Substitutions in a nanobody against kinesin light chain

The target is kinesin light chain from Pleosporales, possibly a single domain of it.

Target sequence: MLLEVLKKRKQILGEEHPDTISAMNNLANTLGDQGKLDESIAMLKNAYRKITVLLGNYHPHLKVVCANLTRRLLRRFAELFSQTPQDGEEELYQYTLSDFKQIFSSQHTSTILFTKLIADINAKTGLIK

Starting nanobody, numbered sequentially along the chain: QVQLVESGGGLVQPGGSLRLSCAASGFTFNNALFAWFRQAPGKEREGVSWLLVGENYITYVDSVKDRFTISRHNANNTVYLQMNMLKPEDTAIYYCAAIVWSPDDPYFTLALYWGQGTQVTVSS

Modelled complex:
């Protein structure tokens, strides 16, 4: 149903119409609630790129997409971190940091702050020797 | 000012129970990933349990999965860790941590905060 709504909006309004982007966000939320985390993140990444290119960095839709994307990336972080913590725990953080860097520029405050979060976790846990 | 204040630690016999609390203030409770960490003497700090409040997502490391329960109380902005069937190897300082963001920030700035810790000692 939501996938069919998205397909119709793409055909009628185009892939870059704000209503098409809103449908992408709604489908991504449903996918995340169903545990399809990678598909949800991919769709939110796509929506983020379209909003920033077409509508600008201050568009209200960006706030909603970024909030949803942040929650999904944090869920991925928690899933990876709860598995067997080991000397390679920095690798788990680098996987999540790679997602932030792919989605956001290196100058984006979220990337800078996530980099600082990794450093603080490493300092508190002793993972960086 | 964001604050995380742990309480509920103490001395308990093996097989006993404790309930830790983490009272949170200074941010929107639903916009947080809470975690409990612990640090045993001479060991590195390790994660124990995680709660992503807005998604009701909870996970645990395998060693505590059947004994510990993370929960929350939204009205008082508090996260709990119920620890049952405690063992001597659970002896540690337990820390509450939170990754938070603001729903009003278009860049959704992330910040990490730590509590000061509460001691749990399990000995006969």
């Amino acid at each position: 149903m939501l996938l069919e709504v998205l397909k119709k909006r793409k055909q009628i309004l185009g892939e870059e119409h704000p209503d098409t982007i809103s449908a992408m966000n709604n489908l991504a939320n449903t996918l995340g609630d169903q545990g399809k985390l990678d598909e949800s993140i991919a769709m939110l990444k796509n929506a983020y790129r379209k909003i920033t290119v077409l509508l600008g960095n201050y568009h209200p839709h960006l706030k909603v997409v970024c909030a949803n994307l942040t929650r999904r990336l944090l869920r991925r972080f928690a899933e990876l971190f709860s598995q067997t913590p080991q000397d390679g725990e920095e690798e788990l953080y680098q996987y999540t940091l790679s997602d932030f860097k792919q989605i956001f520029s290196s100058q984006h405050t979220s990337t800078i702050l996530f980099t600082k979060l990794i450093a603080d976790i490493n300092a508190k846990t002793g993972l960086i020797k | 000012q964001v604050q995380l204040v742990e309480s509920g630690g103490g001395l308990v016999q093996p097989g006993g129970s404790l309930r830790l609390s983490c009272a949170a203030s200074g941010f929107t409770f639903n916009n947080a990933l809470f975690a409990w960490f612990r640090q045993a003497p001479g060991k590195e700090r390790e994660g124990v349990s995680w709660l992503l409040v807005g998604e009701n997502y909870i996970t645990y490391v395998d060693s505590v999965k059947d004994r510990f329960t993370i929960s929350r109380h939204n009205a008082n902005n508090t996260v709990y860790l119920q620890m049952n069937m405690l063992k001597p190897e659970d002896t540690a300082i337990y820390y509450c941590a939170a990754i938070v963001w603001s729903p009003d920030d278009p860049y959704f700035t992330l910040a990490l905060y730590w509590g000061q810790g509460t001691q749990v000692t399990v000995s006969s």

All structures and binding outcomes here come from computation, and none has been measured.

1. The first mutant carries T59H in the binder's CDR2, where T59 packs against target A78 and S82 and hydrogen-bonds to S82. This form is predicted to grip the target less tightly than the parent sequence (the best design so far, here the starting one). No reliable pose emerges, but a bulky imidazole may fit poorly where a small hydroxyl side chain meets the helix.

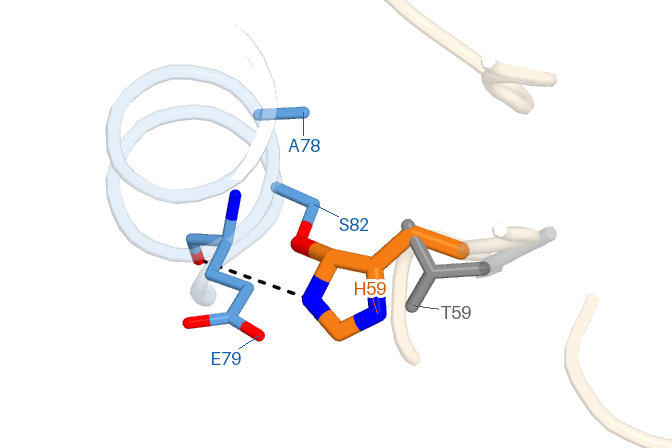
Close-up of T59H with target A78, E79 and S82, showing the old side chain in gray, the new one in orange and target residues in blue. Only one of the repeated predictions is pictured each time, with dashes for its possible hydrogen bonds; the text follows the consensus of the predictions, so the two can differ.

2. This mutant combines Y57R and T59I in CDR2 with D104E in CDR3. Y57 rests on target R75 and E79, T59 bonds to S82, and D104 forms a salt bridge with K63. Benchmarked against the parent sequence, the mutant ranks lower for predicted binding. Its placement is uncertain, and no single substitution can be blamed, though isoleucine, like histidine, removes the hydroxyl at position 59.

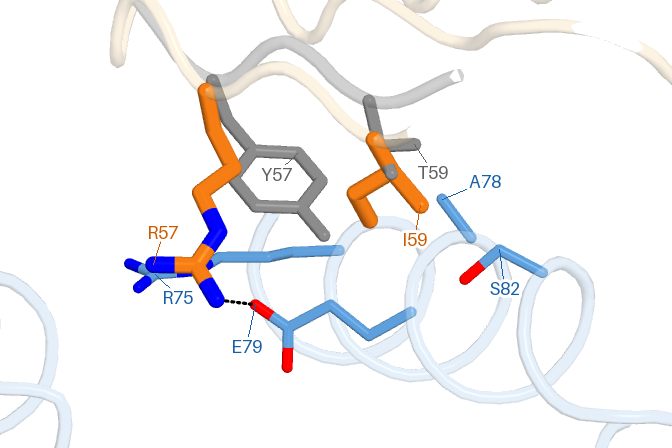
Y57R and T59I with target R75, A78, E79 and S82.

3. Next come L52F in CDR2 and I99W and P103A in CDR3. L52 lies against target R75, I99 touches L74 and L117, and the backbone of P103 hydrogen-bonds to K63. Together the substitutions presumably make the binder inferior to the parent sequence. There is no dependable pose to inspect. Larger rings could crowd the interface, or losing proline could loosen the loop.

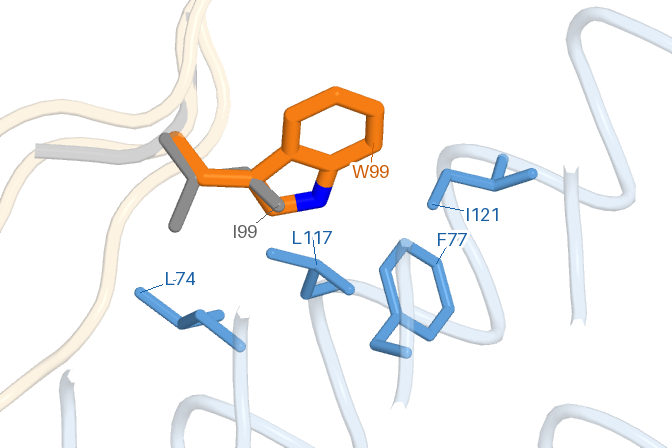
I99W, laid onto the parent sequence's pose, with target L74, F77, L117 and I121.

4. L52T alone changes the leucine that packs on target R75. Once it is introduced, the predicted interaction weakens. The model cannot place this mutant with confidence. Arginine has a hydrocarbon stem beneath its charged tip, and a nonpolar side chain probably suits that stem better than threonine does.

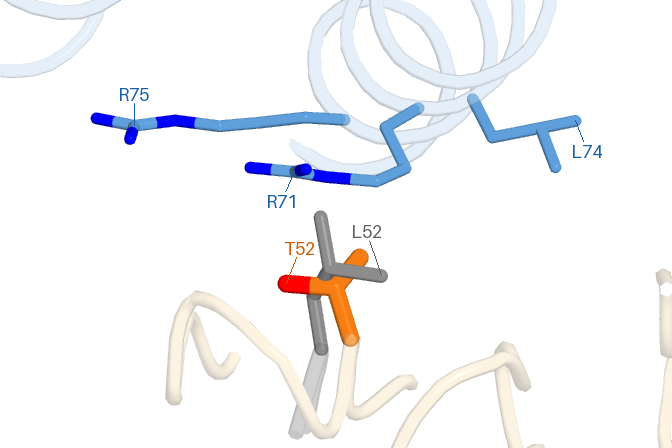
L52T with target R71, L74 and R75.

5. This mutant joins L52Y and Y57H to L112G in CDR3. L52 and Y57 both contact target R75, Y57 also reaches E79, and L112 packs on L117 and D120. With these substitutions, the binder likely ranks below the parent sequence. No trustworthy pose is available. Glycine gives up all side-chain packing against L117, a plausible cost, but the CDR2 changes could matter too.

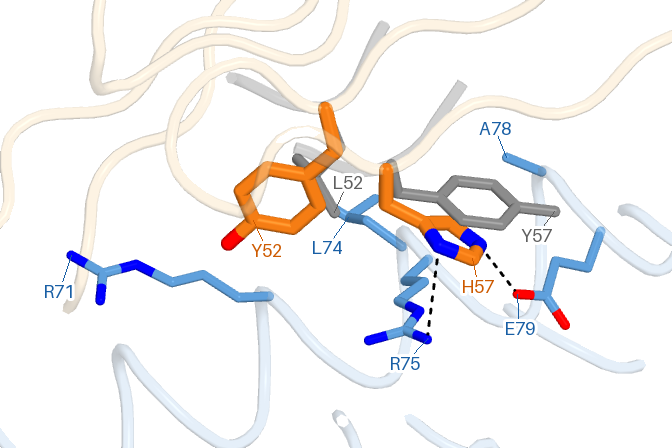
L52Y and Y57H with target R71, L74, R75, A78 and E79.

6. L112I moves the branch point of the side chain lying on target L117 and D120. Swapping it in is expected to leave a stronger binder, and this mutant becomes the parent sequence. I112 keeps L117 and trades D120 for I121, a more natural partner for a hydrocarbon, which may explain the gain. Elsewhere, binder L52 picks up target R71, while the hydrogen bonds from binder P103 and Y107 to target K63 and Y58 disappear.

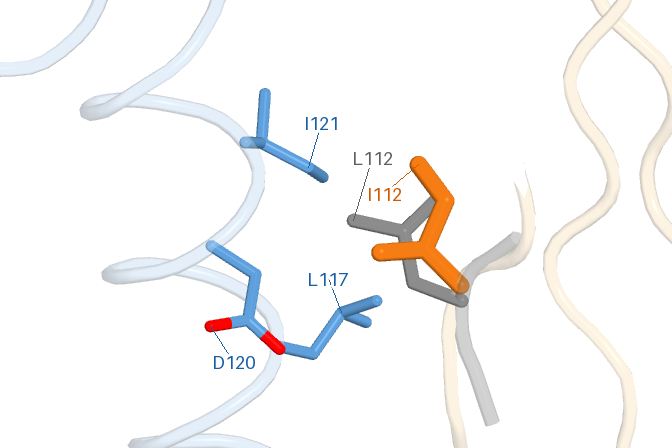
L112I with target L117, D120 and I121.

7. E55F in CDR2 arrives with T109Y and I112M in CDR3. E55 packs on target R71 and forms salt bridges with R72 and R75, binder T109 grazes L113, and I112 sits on L117 and I121. This form is predicted to grip the target far less tightly. Its pose is unresolved. Removing a negative charge from a cluster of arginines is a reasonable suspect, although this mutant does not isolate it.

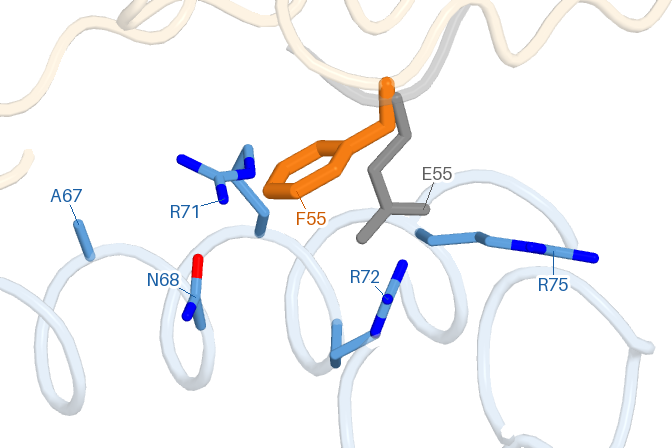
E55F, laid onto the parent sequence's pose, with target A67, N68, R71, R72 and R75.

8. L110F alters a CDR3 leucine that now packs on target F100, F114 and L117. Compared with the parent sequence, the mutant ranks higher for predicted binding, and it is carried forward. F110 keeps those partners and adds target S110, while binder I112 gains contact with D120. The broad, nonpolar ring probably fills this hydrophobic patch more completely.

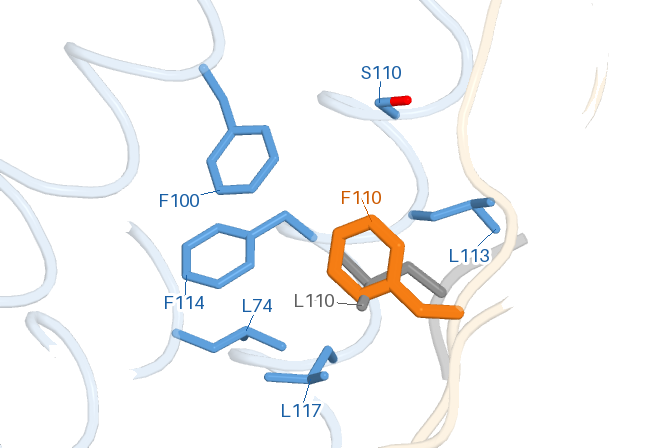
L110F with target L74, F100, S110, L113, F114 and L117.

9. This mutant combines L52V and Y57V with P106D in CDR3. L52 and Y57 rest on target R75, Y57 also packs against and hydrogen-bonds to E79, and P106 only brushes Y48 and N57. For binding, the set presumably makes the mutant superior to the parent sequence, and all three substitutions are kept. Both valines still touch R75, the E79 contact goes, and D106 lies against K63, where a negative charge should be welcome. The pose shifts: binder D105 reaches target V64 and A67, binder Y95 replaces R45 on K124, and binder W101 and F110 leave L74 and F100 respectively. The credit cannot be divided, but V52 resembles threonine in size, hinting that polarity was the trouble with L52T.

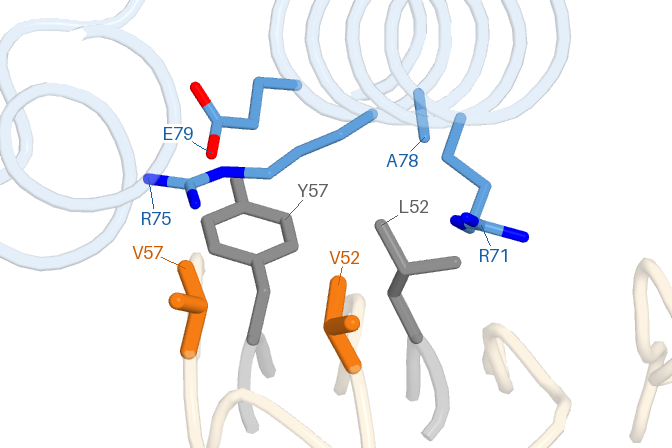
Y57V and L52V with target R71, R75, A78 and E79.

10. N31D places a charge on a CDR1 residue with no steady target contact. With it in place, the modelled interaction weakens. D31 only skims target R71, and the pose moves. Binder D105 loses V64 and A67 but gains a backbone hydrogen bond to K63, binder R45 replaces Y95 on K124, and binder E55 packs on R75. These exchanges do not clearly explain the decline.

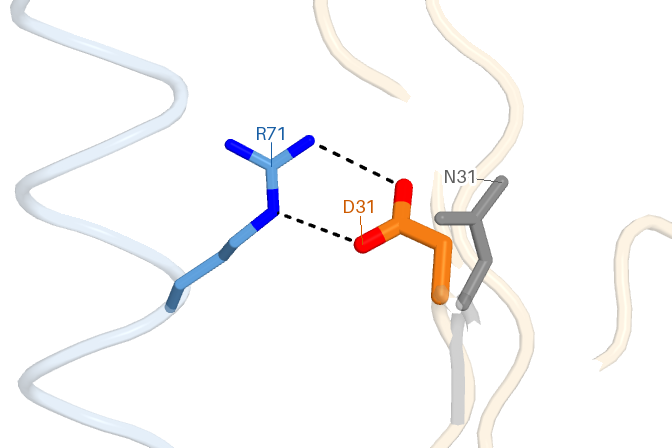
N31D with target R71.

11. F110L restores the original leucine where, in the current pose, the ring contacts target T70, L74, L113, F114 and L117. The binder now likely ranks far below the parent sequence. Leucine retains L113, F114 and L117 but misses T70 and L74. The pose shifts, and among other changes binder F37 leaves target F81. The ring seems to matter because it spans two helical stretches of the target, which leucine fails to do in this pose.

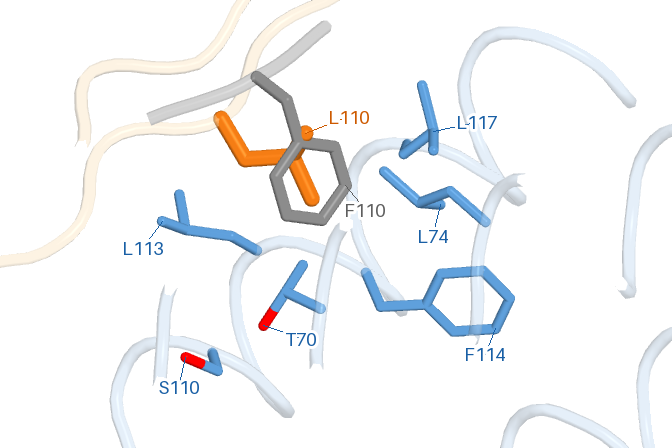
F110L with target T70, L74, S110, L113, F114 and L117.

12. T109M lengthens the binder side chain that packs on target L113. The swap should leave about as good a binder, by prediction, and the parent sequence stays. Methionine touches the same leucine and finds no further partner, so its extra length apparently adds little. Binder Y95 loses target K124 without evident cost.

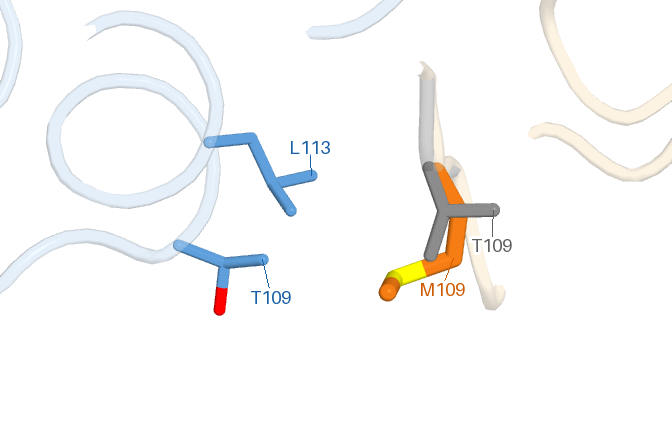
Binder T109M with target T109 and L113.

13. W101F shrinks the CDR3 ring that lies on target R71. This form is predicted to hold the target less tightly. F101 contacts L74 instead, and binder D105 and Y95 lose their packing on V64, A67 and K124. The larger, electron-rich indole is probably a better partner for arginine.

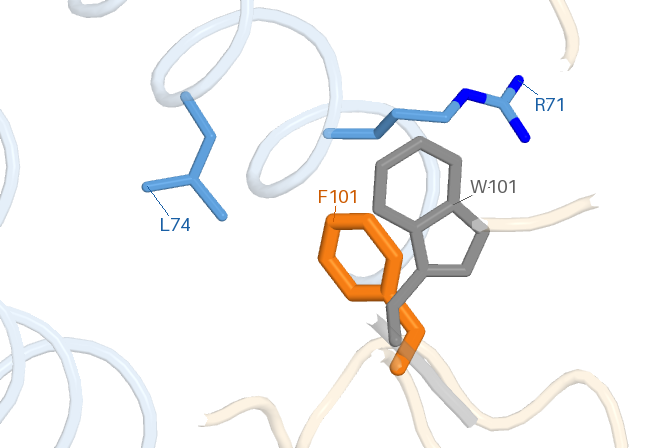
W101F with target R71 and L74.

14. E55W replaces, on its own, the glutamate that forms salt bridges with target R72 and R75 while sitting near the like charge of D33. Against the parent sequence, the mutant ranks far lower for predicted binding. Tryptophan packs on R72, but both salt bridges vanish, and binder R45 replaces Y95 on K124. The charge pairing appears to be worth much more than any relief from D33, in keeping with the mutant containing E55F.

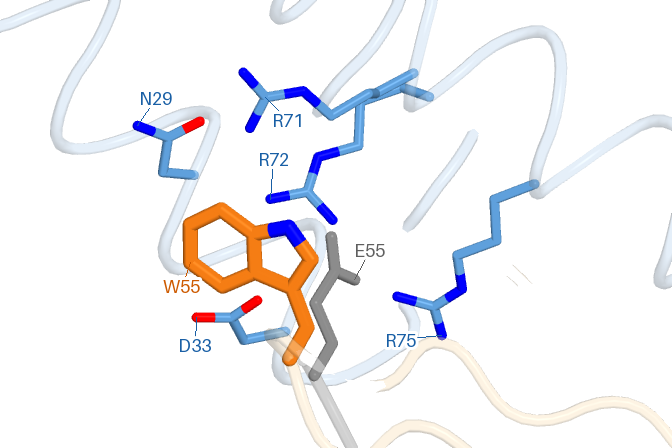
E55W with target N29, D33, R71, R72 and R75.

15. F110Y adds a hydroxyl to the ring that packs on target T70, L74, L113, F114 and L117. This presumably makes the binder inferior to the parent sequence. Y110 hydrogen-bonds to the backbone of target S110 and F114 but loses L117, and binder D105 and Y95 again lose their packing. The new bonds apparently do not repay the cost of burying a polar group and disturbing the fit.

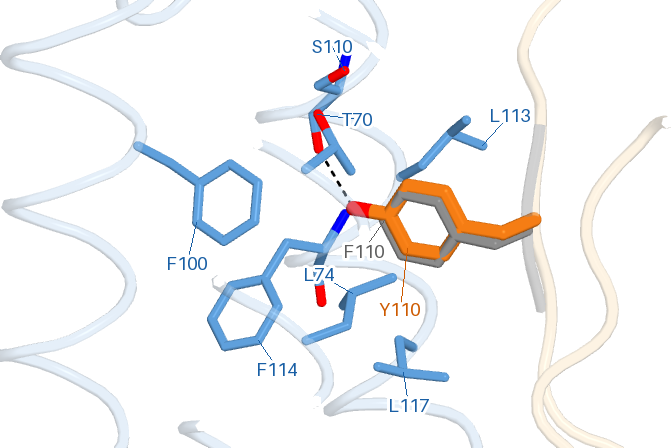
F110Y with target T70, L74, F100, S110, L113, F114 and L117.

The best design overall is mutant 9, carrying L52V, Y57V, P106D, L110F and L112I. It is predicted to bind far better than the starting nanobody, with moderate confidence in the modelled interface.

Final sequence: QVQLVESGGGLVQPGGSLRLSCAASGFTFNNALFAWFRQAPGKEREGVSWLVVGENVITYVDSVKDRFTISRHNANNTVYLQMNMLKPEDTAIYYCAAIVWSPDDDYFTFAIYWGQGTQVTVSS

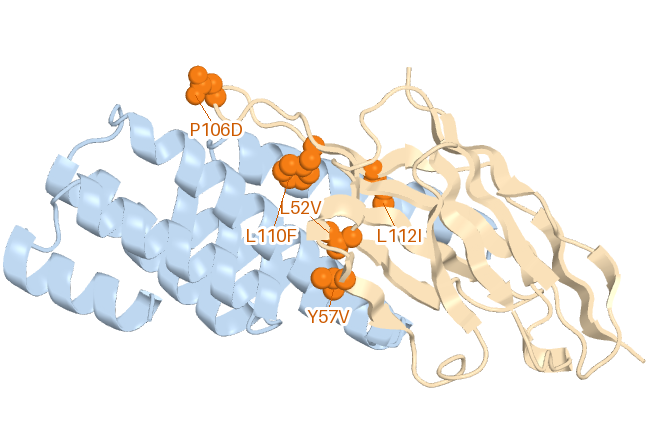
The whole final complex, with the target in pale blue, the binder in pale orange and side chains that differ from the start as orange spheres.

The predictions favor a binder that covers the target's hydrophobic helical surface and answers the positive charges beside it. On the hydrophobic side, they favor phenylalanine at binder position 110, spanning target T70, L74, L113, F114 and L117, and isoleucine at 112, against L117 and I121. On the charged side, they favor glutamate at 55 for target R72 and R75, and tryptophan at 101 for R71, which also forms a salt bridge with binder D105. Valines at 52 and 57 against target R75, and aspartate at 106 beside K63, are supported only as a set. Binder framework residues F37, R45 and W114 extend the interface over target F81, E89, I121 and K124, though they are untested, and binder position 109 accepts threonine or methionine.

The predictions argue against trading the charge at binder position 55 for an aromatic ring, using leucine or tyrosine at 110, or shrinking the ring at 101. They also disfavor threonine at 52, histidine at 59 and aspartate at 31.